# Designing a minibinder against a bacterial response regulator, one replacement at a time

The target is a two-component system response regulator from an Alphaproteobacteria bacterium, possibly just one domain of it. Proteins of this family act in bacterial signaling, where a sensor kinase passes them a phosphate group.

Target sequence: MSKSVLIVEDNALVIEMYRSALRTLDVDVFEARNGQDALTLAAKHQPDLVLMDILLPGDSGYDVLKQMRASPGGGHPVVLAVTTAATKADAAKVANAGFNGLIPKPINIQNFIETVRRNLAG

The binder is a minibinder of 67 residues, and every candidate below descends from one starting design.

Starting design: SKEYEKEIRKKLRKKAVLLFFNTLYDKGVAELYTDNELSEKFEEMFGKSSNIEEFSKELEKFIKEQQ

Computed backbone of the complex, before any changes:
């Protein structure tokens, strides 16, 4: 049974980048372009890992995480925050909000693949 | 066939997307644009390209223009 990743990202090309990078891993990938879809897909598919852009149009990744953690039904996915601006000033805020880690932009694609692999291996 | 040609184009696109972002991140160029602007630049370059070598040339030209 393959592991699964939920990508929460509003830009279609960025989603394509993530999918292409992850094709070297044997994972099922689901995508959500907003917080509501992210909550729906997380409840439906119970992903092993969530890659969450903190700054979504109209949504806060922090609020989405809070709601996701509050959902009944088991499964506590690893949730990694992906953001351009939060690497130095907000690392403590990210951890205190309950994210399991932070992937800073600009992304190093090889490091990104290794981070995902590590977080799916448990 | 049309299905075979579409598959070749999809494989090219996957390579091009990775090359585009790897290059722009490495050169510090991605930070100069919004994601939507990057999407527009990618589609313009990819639309002009029939293979990865042509795409690489368009990408090099774009990077040089930022320097």
């Amino acid at each position: 049974m393959s592991k699964s990743v939920l990508i929460v990202e509003d830009n279609a090309l960025v989603i394509e980048m993530y999918r292409s990078a992850l094709r070297t891993l044997d994972v099922d990938v689901f995508e959500a372009r907003n917080g509501q879809d992210a909550l729906t897909l997380a409840a439906k598919h119970q992903p092993d890992l969530v890659l969450m852009d903190i700054l979504l149009p109209g949504d806060s990744g922090y609020d989405v995480l809070k709601q996701m953690r509050a959902s009944p039904g088991g499964g506590h996915p690893v949730v990694l925050a992906v953001t351009t601006a939060a690497t130095k000033a907000d690392a403590a805020k990210v951890a205190n909000a309950g994210f399991n880690g932070l992937i800073p932009k600009p992304i190093n694609i090889q490091n990104f693949i290794e981070t995902v692999r590590r977080n799916l291996a448990g | 066939s049309k299905e075979y040609e579409k598959e070749i184009r999809k494989k090219l696109r996957k390579k091009a997307v990775l090359l585009f972002f790897n290059t722009l991140y490495d050169k510090g160029v991605a930070e100069l644009y919004t994601d939507n602007e990057l999407s527009e630049k990618f589609e313009e370059m990819f639309g002009k390209s029939s293979n990865i070598e042509e795409f690489s040339k368009e990408l090099e030209k774009f990077i040089k223009e930022q320097q």

No laboratory measurement stands behind this account: the structures and the binding outcomes alike are computed predictions.

The site on the target has three parts. One is a helical stretch with greasy residues (L13, V14, M17), small ones (S20, A21) and two charged ones, the acid E16 and the base R23. Beside it lies an acidic and polar corner made of E9, D10 and N11. The third is a loop running from K105 through P106, I107 and N108 to I109.

The starting binder meets this site mostly with helix 1. Its F21 sits against the target's L13, V14 and M17, its L18 against S20, A21 and I109, and its Y25 against M17, P106 and I107, while its R13 forms a salt bridge with E16. Helix 2 covers the polar corner: the binder's D35, N36 and S39 all hydrogen-bond to the target's N11, and its F42 rests on L13.

Each candidate is compared with the best design so far, called the reference. The starting design is the first reference.

1. The complex formed by the target and the candidate bearing N22M on helix 1 and N36L on helix 2 is predicted to be looser than with the reference. The binder's N22 had touched the target's I109, and M22 still did. N36 had hydrogen-bonded to the target's N11, whereas L36 made only slight contact there. Leucine's side chain cannot hydrogen-bond, so the lost polar partner may have hurt, though the pair was never separated. The starting design remained the reference.

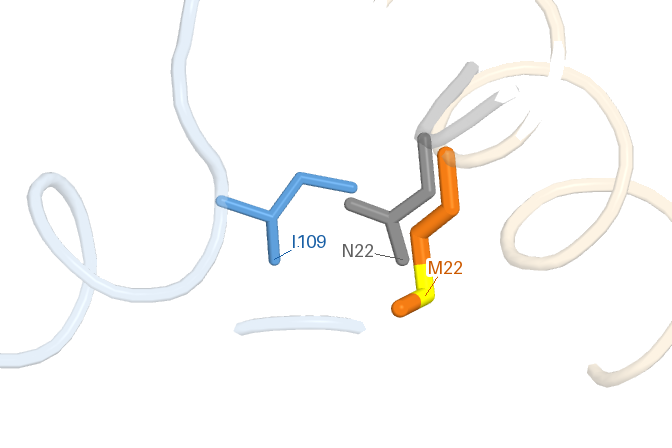
Close-up of N22M beside the target's I109, with the old side chain in gray, the new one in orange and the target in blue. Here and below, any dashes link polar atoms that lie close in one sampled model; some don't hold up in repeat predictions, and the text doesn't count them.

2. For D35H, at the polar corner on helix 2, binding relative to the reference was predicted to persist about unchanged. The binder's D35 had used its backbone to hydrogen-bond to the target's N11, and had also touched N11 and V14, with its negative charge near that of E9. H35 kept the backbone bond and both neighbors, and added contact with K105. That continuity may explain the even result. The reference stayed as it was.

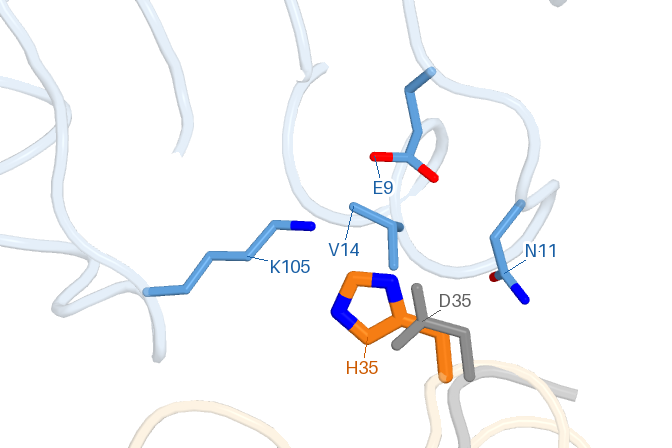
Close-up of D35H with the target's E9, N11, V14 and K105.

3. The predicted affinity of the K2E candidate, set against the reference, came out about even. K2 lies at the very start of helix 1, and neither the old lysine nor the new glutamate had a steady contact with the target. The replacement reverses a charge, but apparently too far from the interface to matter much. The starting design was kept.

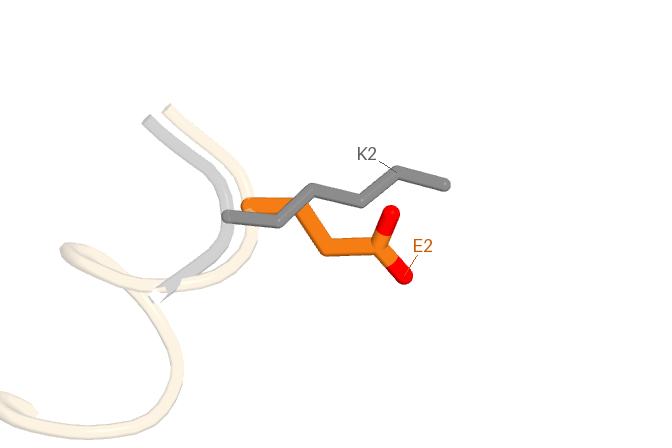
Close-up of K2E, with no target residue near enough to be drawn.

4. Computationally, the candidate carrying F21I and N22W, neighbors on helix 1, bound far less favorably than the reference. In the reference, the binder's F21 covered the target's L13, V14 and M17, and N22 touched I109. The new complex could not be modelled with confidence, so its contacts cannot be read. Isoleucine is smaller than phenylalanine and tryptophan much larger than asparagine, so either change may have upset the fit. This candidate was set aside.

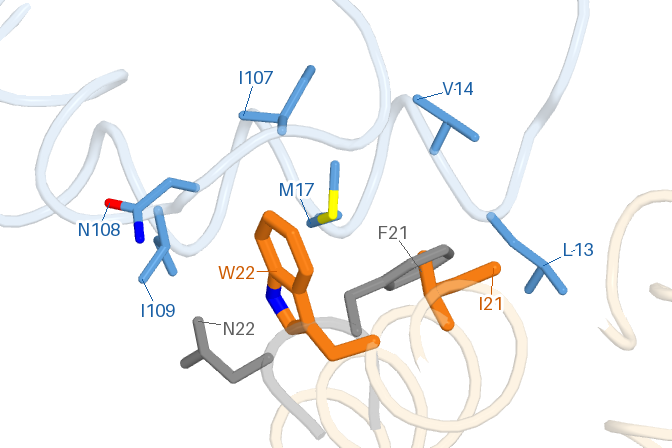
Close-up of F21I and N22W with the target's L13, V14, M17, I107, N108 and I109.

5. For the E31L candidate, the interface with the target is predicted to bind about as well as before. E31 sits in the loop between the binder's two helices, where it had only grazed the target's P106. L31 rested on that proline more firmly. Swapping a charge for a greasy side chain suits a proline on paper, but one fuller contact at this spot seems to have added little. The starting design still served as the reference.

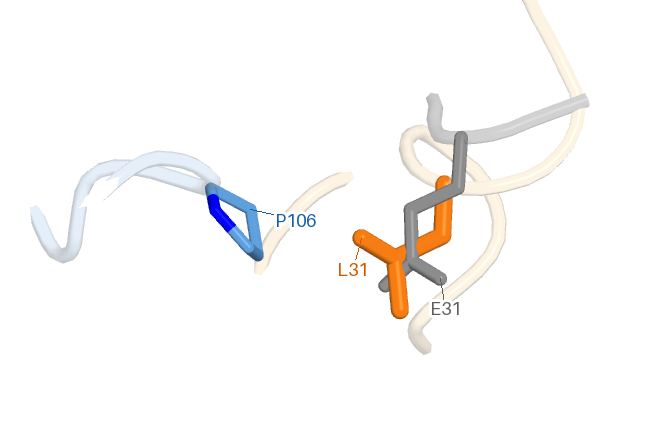
Close-up of E31L beside the target's P106.

6. Put simply, D35A is predicted to make this binder stick to the target less tightly. This is the helix 2 position where histidine had been tolerated. The aspartate's backbone bonded to the target's N11 and its side chain lay near E9, but with A35 the model gave no placement firm enough to read. Both replacements remove the negative charge beside E9, so charge alone does not separate them; alanine's small size may. The reference did not change.

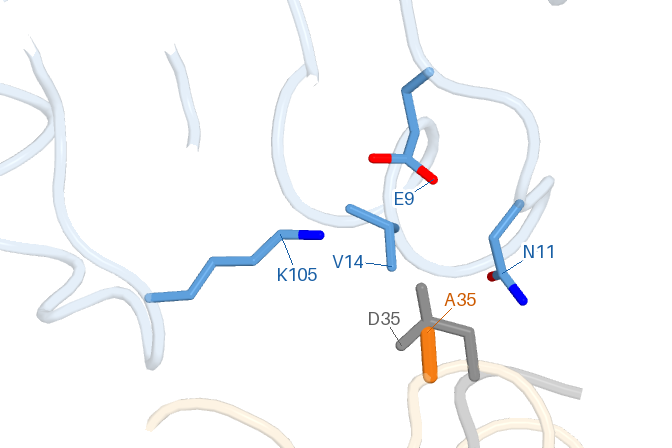
Close-up of D35A with the target's E9, N11, V14 and K105.

7. The complex formed by the target and the candidate bearing K14S on helix 1 and N36D on helix 2 is predicted to be tighter than with the reference. The binder's K14 had lain against the target's R23, two positive residues side by side. S14 instead hydrogen-bonded to both S20 and R23, which may suit this spot better. D36 kept the hydrogen bond to N11 that N36 had made. The two changes arrived together, so neither can be credited alone. This candidate became the new reference.

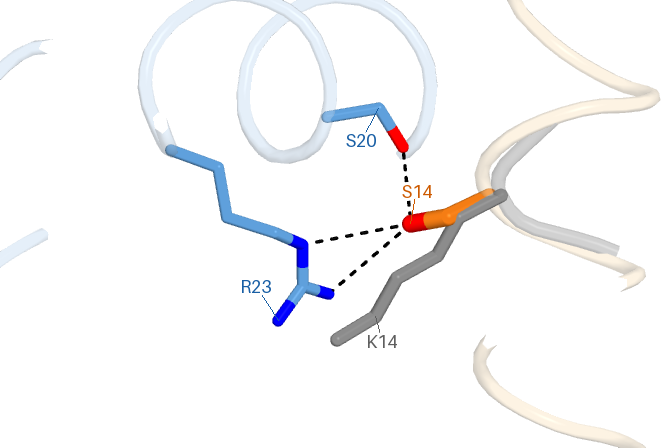
Close-up of K14S with the target's S20 and R23.

8. For F20W, on helix 1, binding relative to the reference was predicted to improve. The contacts only partly explain why, since W20 grazed the target's L13 just as F20 had. Elsewhere, the binder's Y25 gave up M17 for N108, and A30 came to rest on P106. Less helpfully, D35 now lay near another acid, the target's D53. Tryptophan offers a larger aromatic surface, but its benefit cannot be traced to one contact. F20W was carried forward with K14S and N36D.

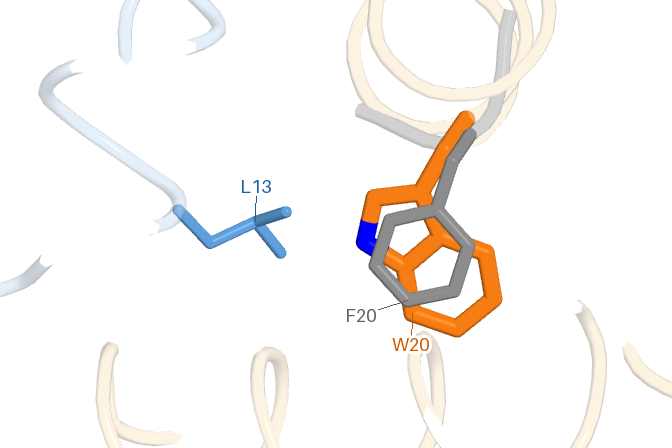
Close-up of F20W beside the target's L13.

9. The predicted affinity of the candidate with E31L in the loop and L38V on helix 2, set against the reference, came out behind. The binder's E31 lost its contact with the target's P106, and L38 its slight touch on L13. A30 also left P106, D35 left V14, and D36 no longer hydrogen-bonded to N11. E31L alone had been neutral in the starting design, so suspicion leans toward the shorter valine, without proof. The reference stood.

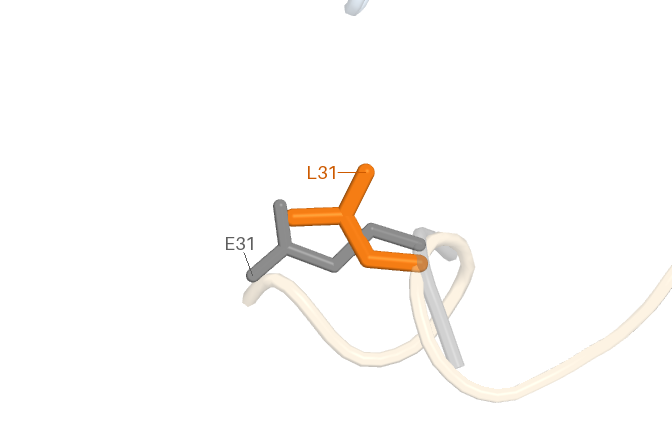
Close-up of E31L, with the old binder laid onto the new pose and no target residue near enough to be drawn.

10. Computationally, the candidate carrying A30R in the loop bound about comparably to the reference. Both the old alanine and the new arginine rested on the target's P106. Nearby, the binder's D35 lost a salt bridge with K105 but also moved away from the like-charged D53. One loss and one relief may roughly cancel. The reference was left alone.

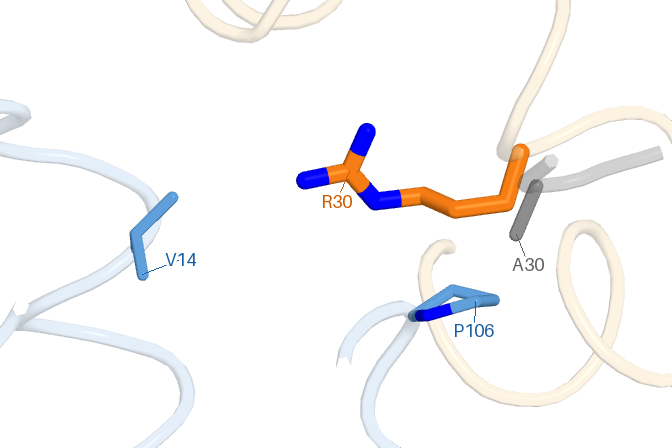
Close-up of A30R with the target's V14 and P106.

11. For the A30F candidate, at the same loop position, the interface with the target is predicted to bind about the same. F30 stayed against the target's P106, as A30 had. The binder's D35 lost contact with V14 and was no longer close to D53. A large aromatic ring beside a proline is often a good match, but here the extra size seems to have bought nothing. F30 was not carried forward.

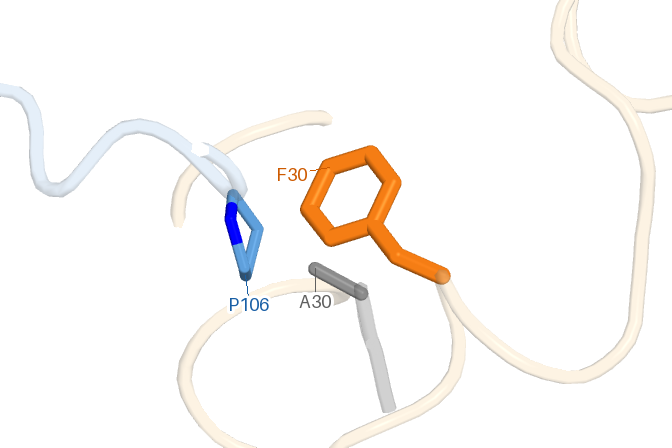
Close-up of A30F beside the target's P106.

12. Put simply, L18F is predicted to make this binder stick to the target far less tightly. L18 sits mid-helix 1, against the target's small residues S20 and A21. F18 held on to S20 but lost A21, and the binder's A30 came away from P106. A bulky ring may be too large for a place where leucine fitted. The reference kept its leucine.

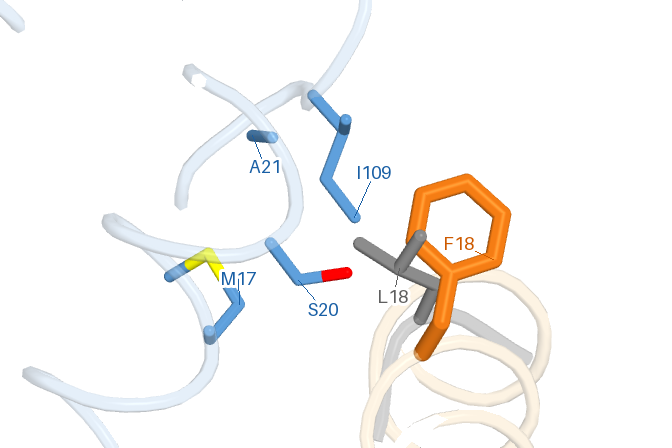
Close-up of L18F with the target's M17, S20, A21 and I109.

13. The complex formed by the target and the candidate bearing E43D, on helix 2, is predicted to be looser than with the reference. The binder's E43 had lain near the target's E16, acid beside acid, and the shorter D43 had no steady contact. D35 also moved away from D53. Losing two like-charge encounters might have been expected to help, so the contacts do not explain this result. Glutamate was retained.

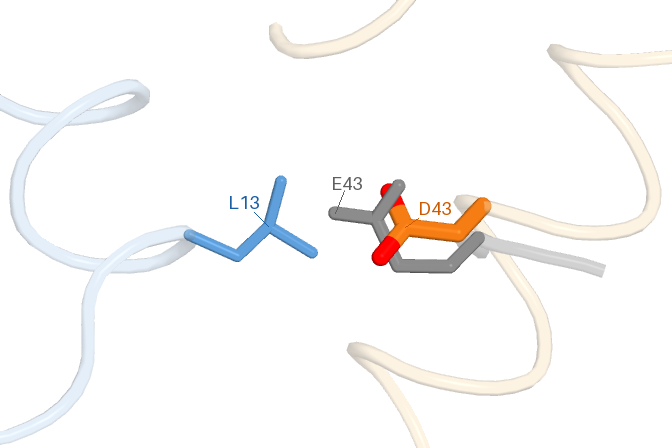
Close-up of E43D with the target's L13.

14. For V17W and Y25L, both on helix 1, binding relative to the reference was predicted to deteriorate badly. The binder's V17 had touched the target's E16 and M17, and Y25 had covered P106, I107 and N108. With both replaced, the model settled on no trustworthy arrangement. One change adds much bulk and the other removes an aromatic ring, and either could be at fault. The reference was unchanged.

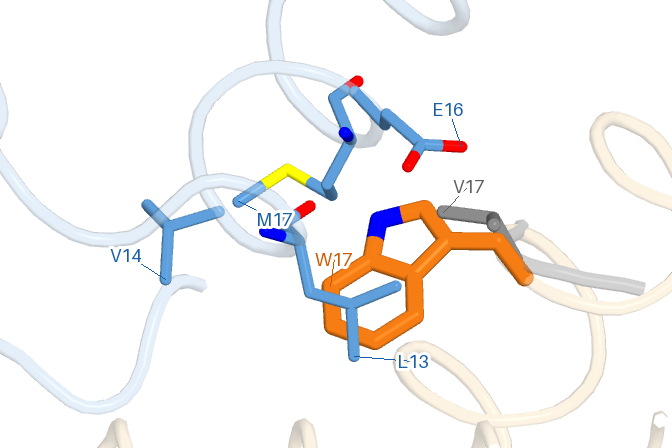
Close-up of V17W with the target's L13, V14, E16 and M17, the candidate laid onto the earlier design's pose.

15. The predicted affinity of the N22P candidate, set against the reference, came out behind. N22 lies within helix 1 and touched the target's I109; P22 kept that contact and added M17. Yet the binder's Y25 lost I107 and N108, and A30 lost P106. Proline disrupts the regular hydrogen bonding of a helix, which may have disturbed those neighbors. Asparagine stayed in place.

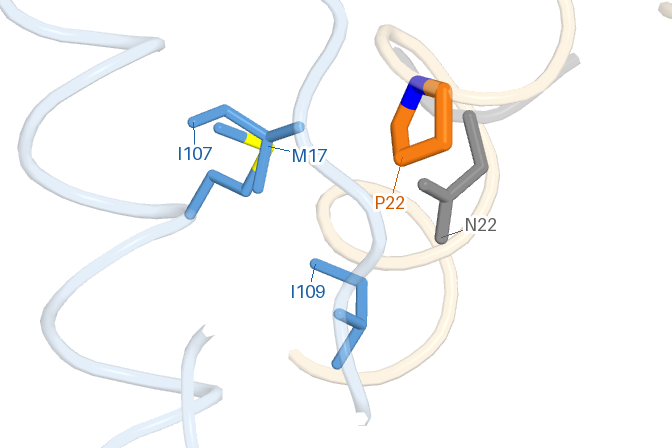
Close-up of N22P with the target's M17, I107 and I109, the old binder laid onto the new pose.

16. Computationally, the candidate carrying L18V and F21I, both on helix 1, bound far less favorably than the reference. The whole pose shifted. V18 left the target's S20 and A21 for M17 and I109, while I21 still touched L13, V14 and M17. The binder's V17 gained L13, and N22 traded I109 for P106 and a side-chain hydrogen bond to the backbone of I107. Y25, however, lost both P106 and I107. Two smaller greasy side chains may fill this surface less well. The pair was dropped.

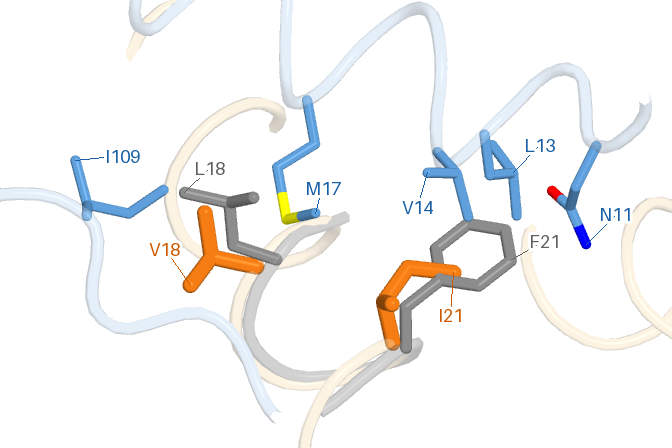
Close-up of L18V and F21I with the target's N11, L13, V14, M17 and I109, the old binder laid onto the new pose.

17. For the candidate with E31I in the loop and D36P on helix 2, the interface with the target is predicted to bind far worse. I31 lost the target's P106, and P36 lost the hydrogen bond to N11. The pose shifted, taking the binder's D35 away from V14 and from the acids E9 and D53. Proline has no polar side chain to offer N11, a likely part of the cost, though the two edits were not tested apart. The reference held.

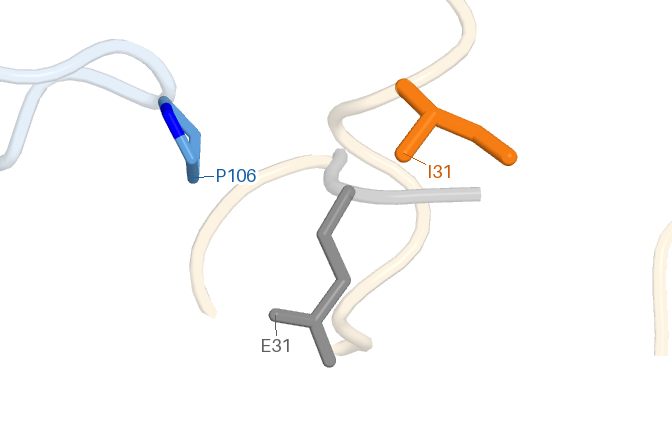
Close-up of E31I beside the target's P106.

18. Put simply, F21M is predicted to make this binder stick to the target about as before. On helix 1, M21 kept the target's M17, gave up L13 and V14, and picked up S20, A21 and I109. Its neighbors rearranged: W20 reached L13 and Y25 reached M17, while L18 lost S20 and A21 and N22 lost I109. Methionine is also sizeable and greasy, so one set of contacts may have stood in for another. Phenylalanine was kept.

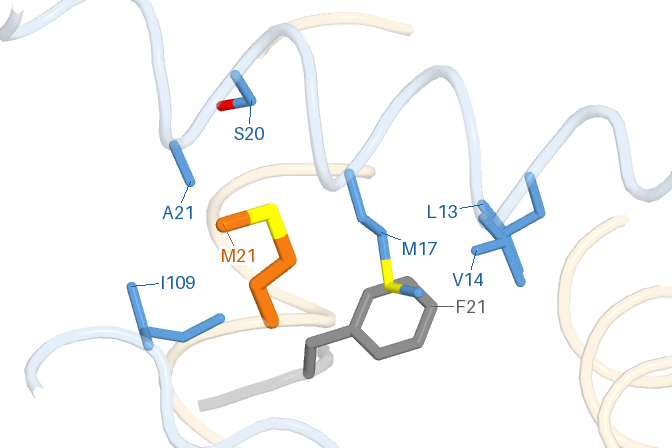
Close-up of F21M with the target's L13, V14, M17, S20, A21 and I109.

19. The complex formed by the target and the candidate bearing A30S, in the loop, is predicted to be tighter than with the reference. S30 rested on the target's P106, just as A30 had, and no other contact changed. Serine is nearly as small as alanine but polar; the contacts do not show why that should help. This candidate became the reference.

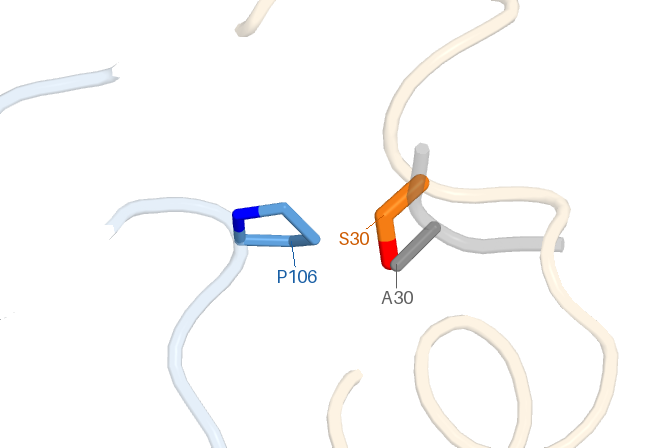
Close-up of A30S beside the target's P106.

The overall best design is therefore the one carrying K14S, F20W, A30S and N36D. It is predicted to bind far better than the starting design, and its interface is modelled with confidence.

Final design: SKEYEKEIRKKLRSKAVLLWFNTLYDKGVSELYTDDELSEKFEEMFGKSSNIEEFSKELEKFIKEQQ

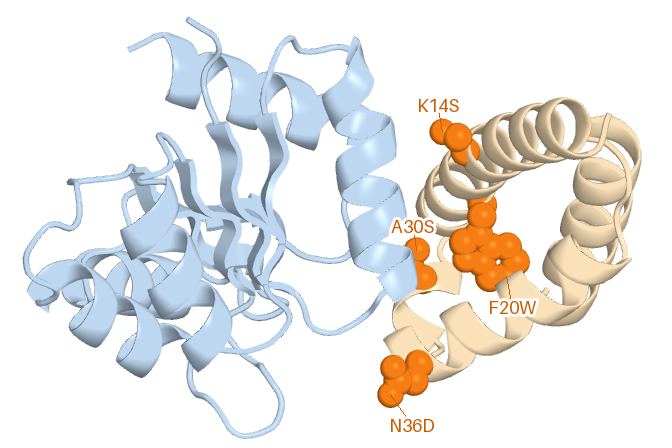
The whole final complex, with the target in pale blue, the binder in pale orange and the side chains that differ from the start as orange spheres.

What does this target want from a binder? The predictions favor a well-fitted greasy face on helix 1. At position 18, leucine looks best against the target's S20 and A21: phenylalanine was far worse, and valine was far worse in company with F21I. Position 21 needs a sizeable greasy side chain over L13, V14 and M17. Phenylalanine and methionine scored alike, while isoleucine appeared only in failing pairs. Y25, over the P106 to N108 loop, and V17, beside M17, are best left alone, though they were only replaced together. Tryptophan is favored at 20, for reasons the contacts leave open.

Around that face, polarity matters. Serine at 14, near S20 and R23, and aspartate at 36, bonded to N11, belong to a favored pair. Leucine and proline at 36 each came with a weaker prediction, again in pairs. Position 35 accepted aspartate or histidine but not alanine, and position 43 favored glutamate over aspartate. At 22, asparagine outdid proline, and methionine and tryptophan fared no better in their pairs. The loop at 30 tolerated arginine and phenylalanine, but small, polar serine did best.

R13, paired with E16, along with S39 and F42, also contributes contacts, but none of them was varied. The things to avoid are proline within the helices, a bulky ring at 18, and the loss of polar partners for N11.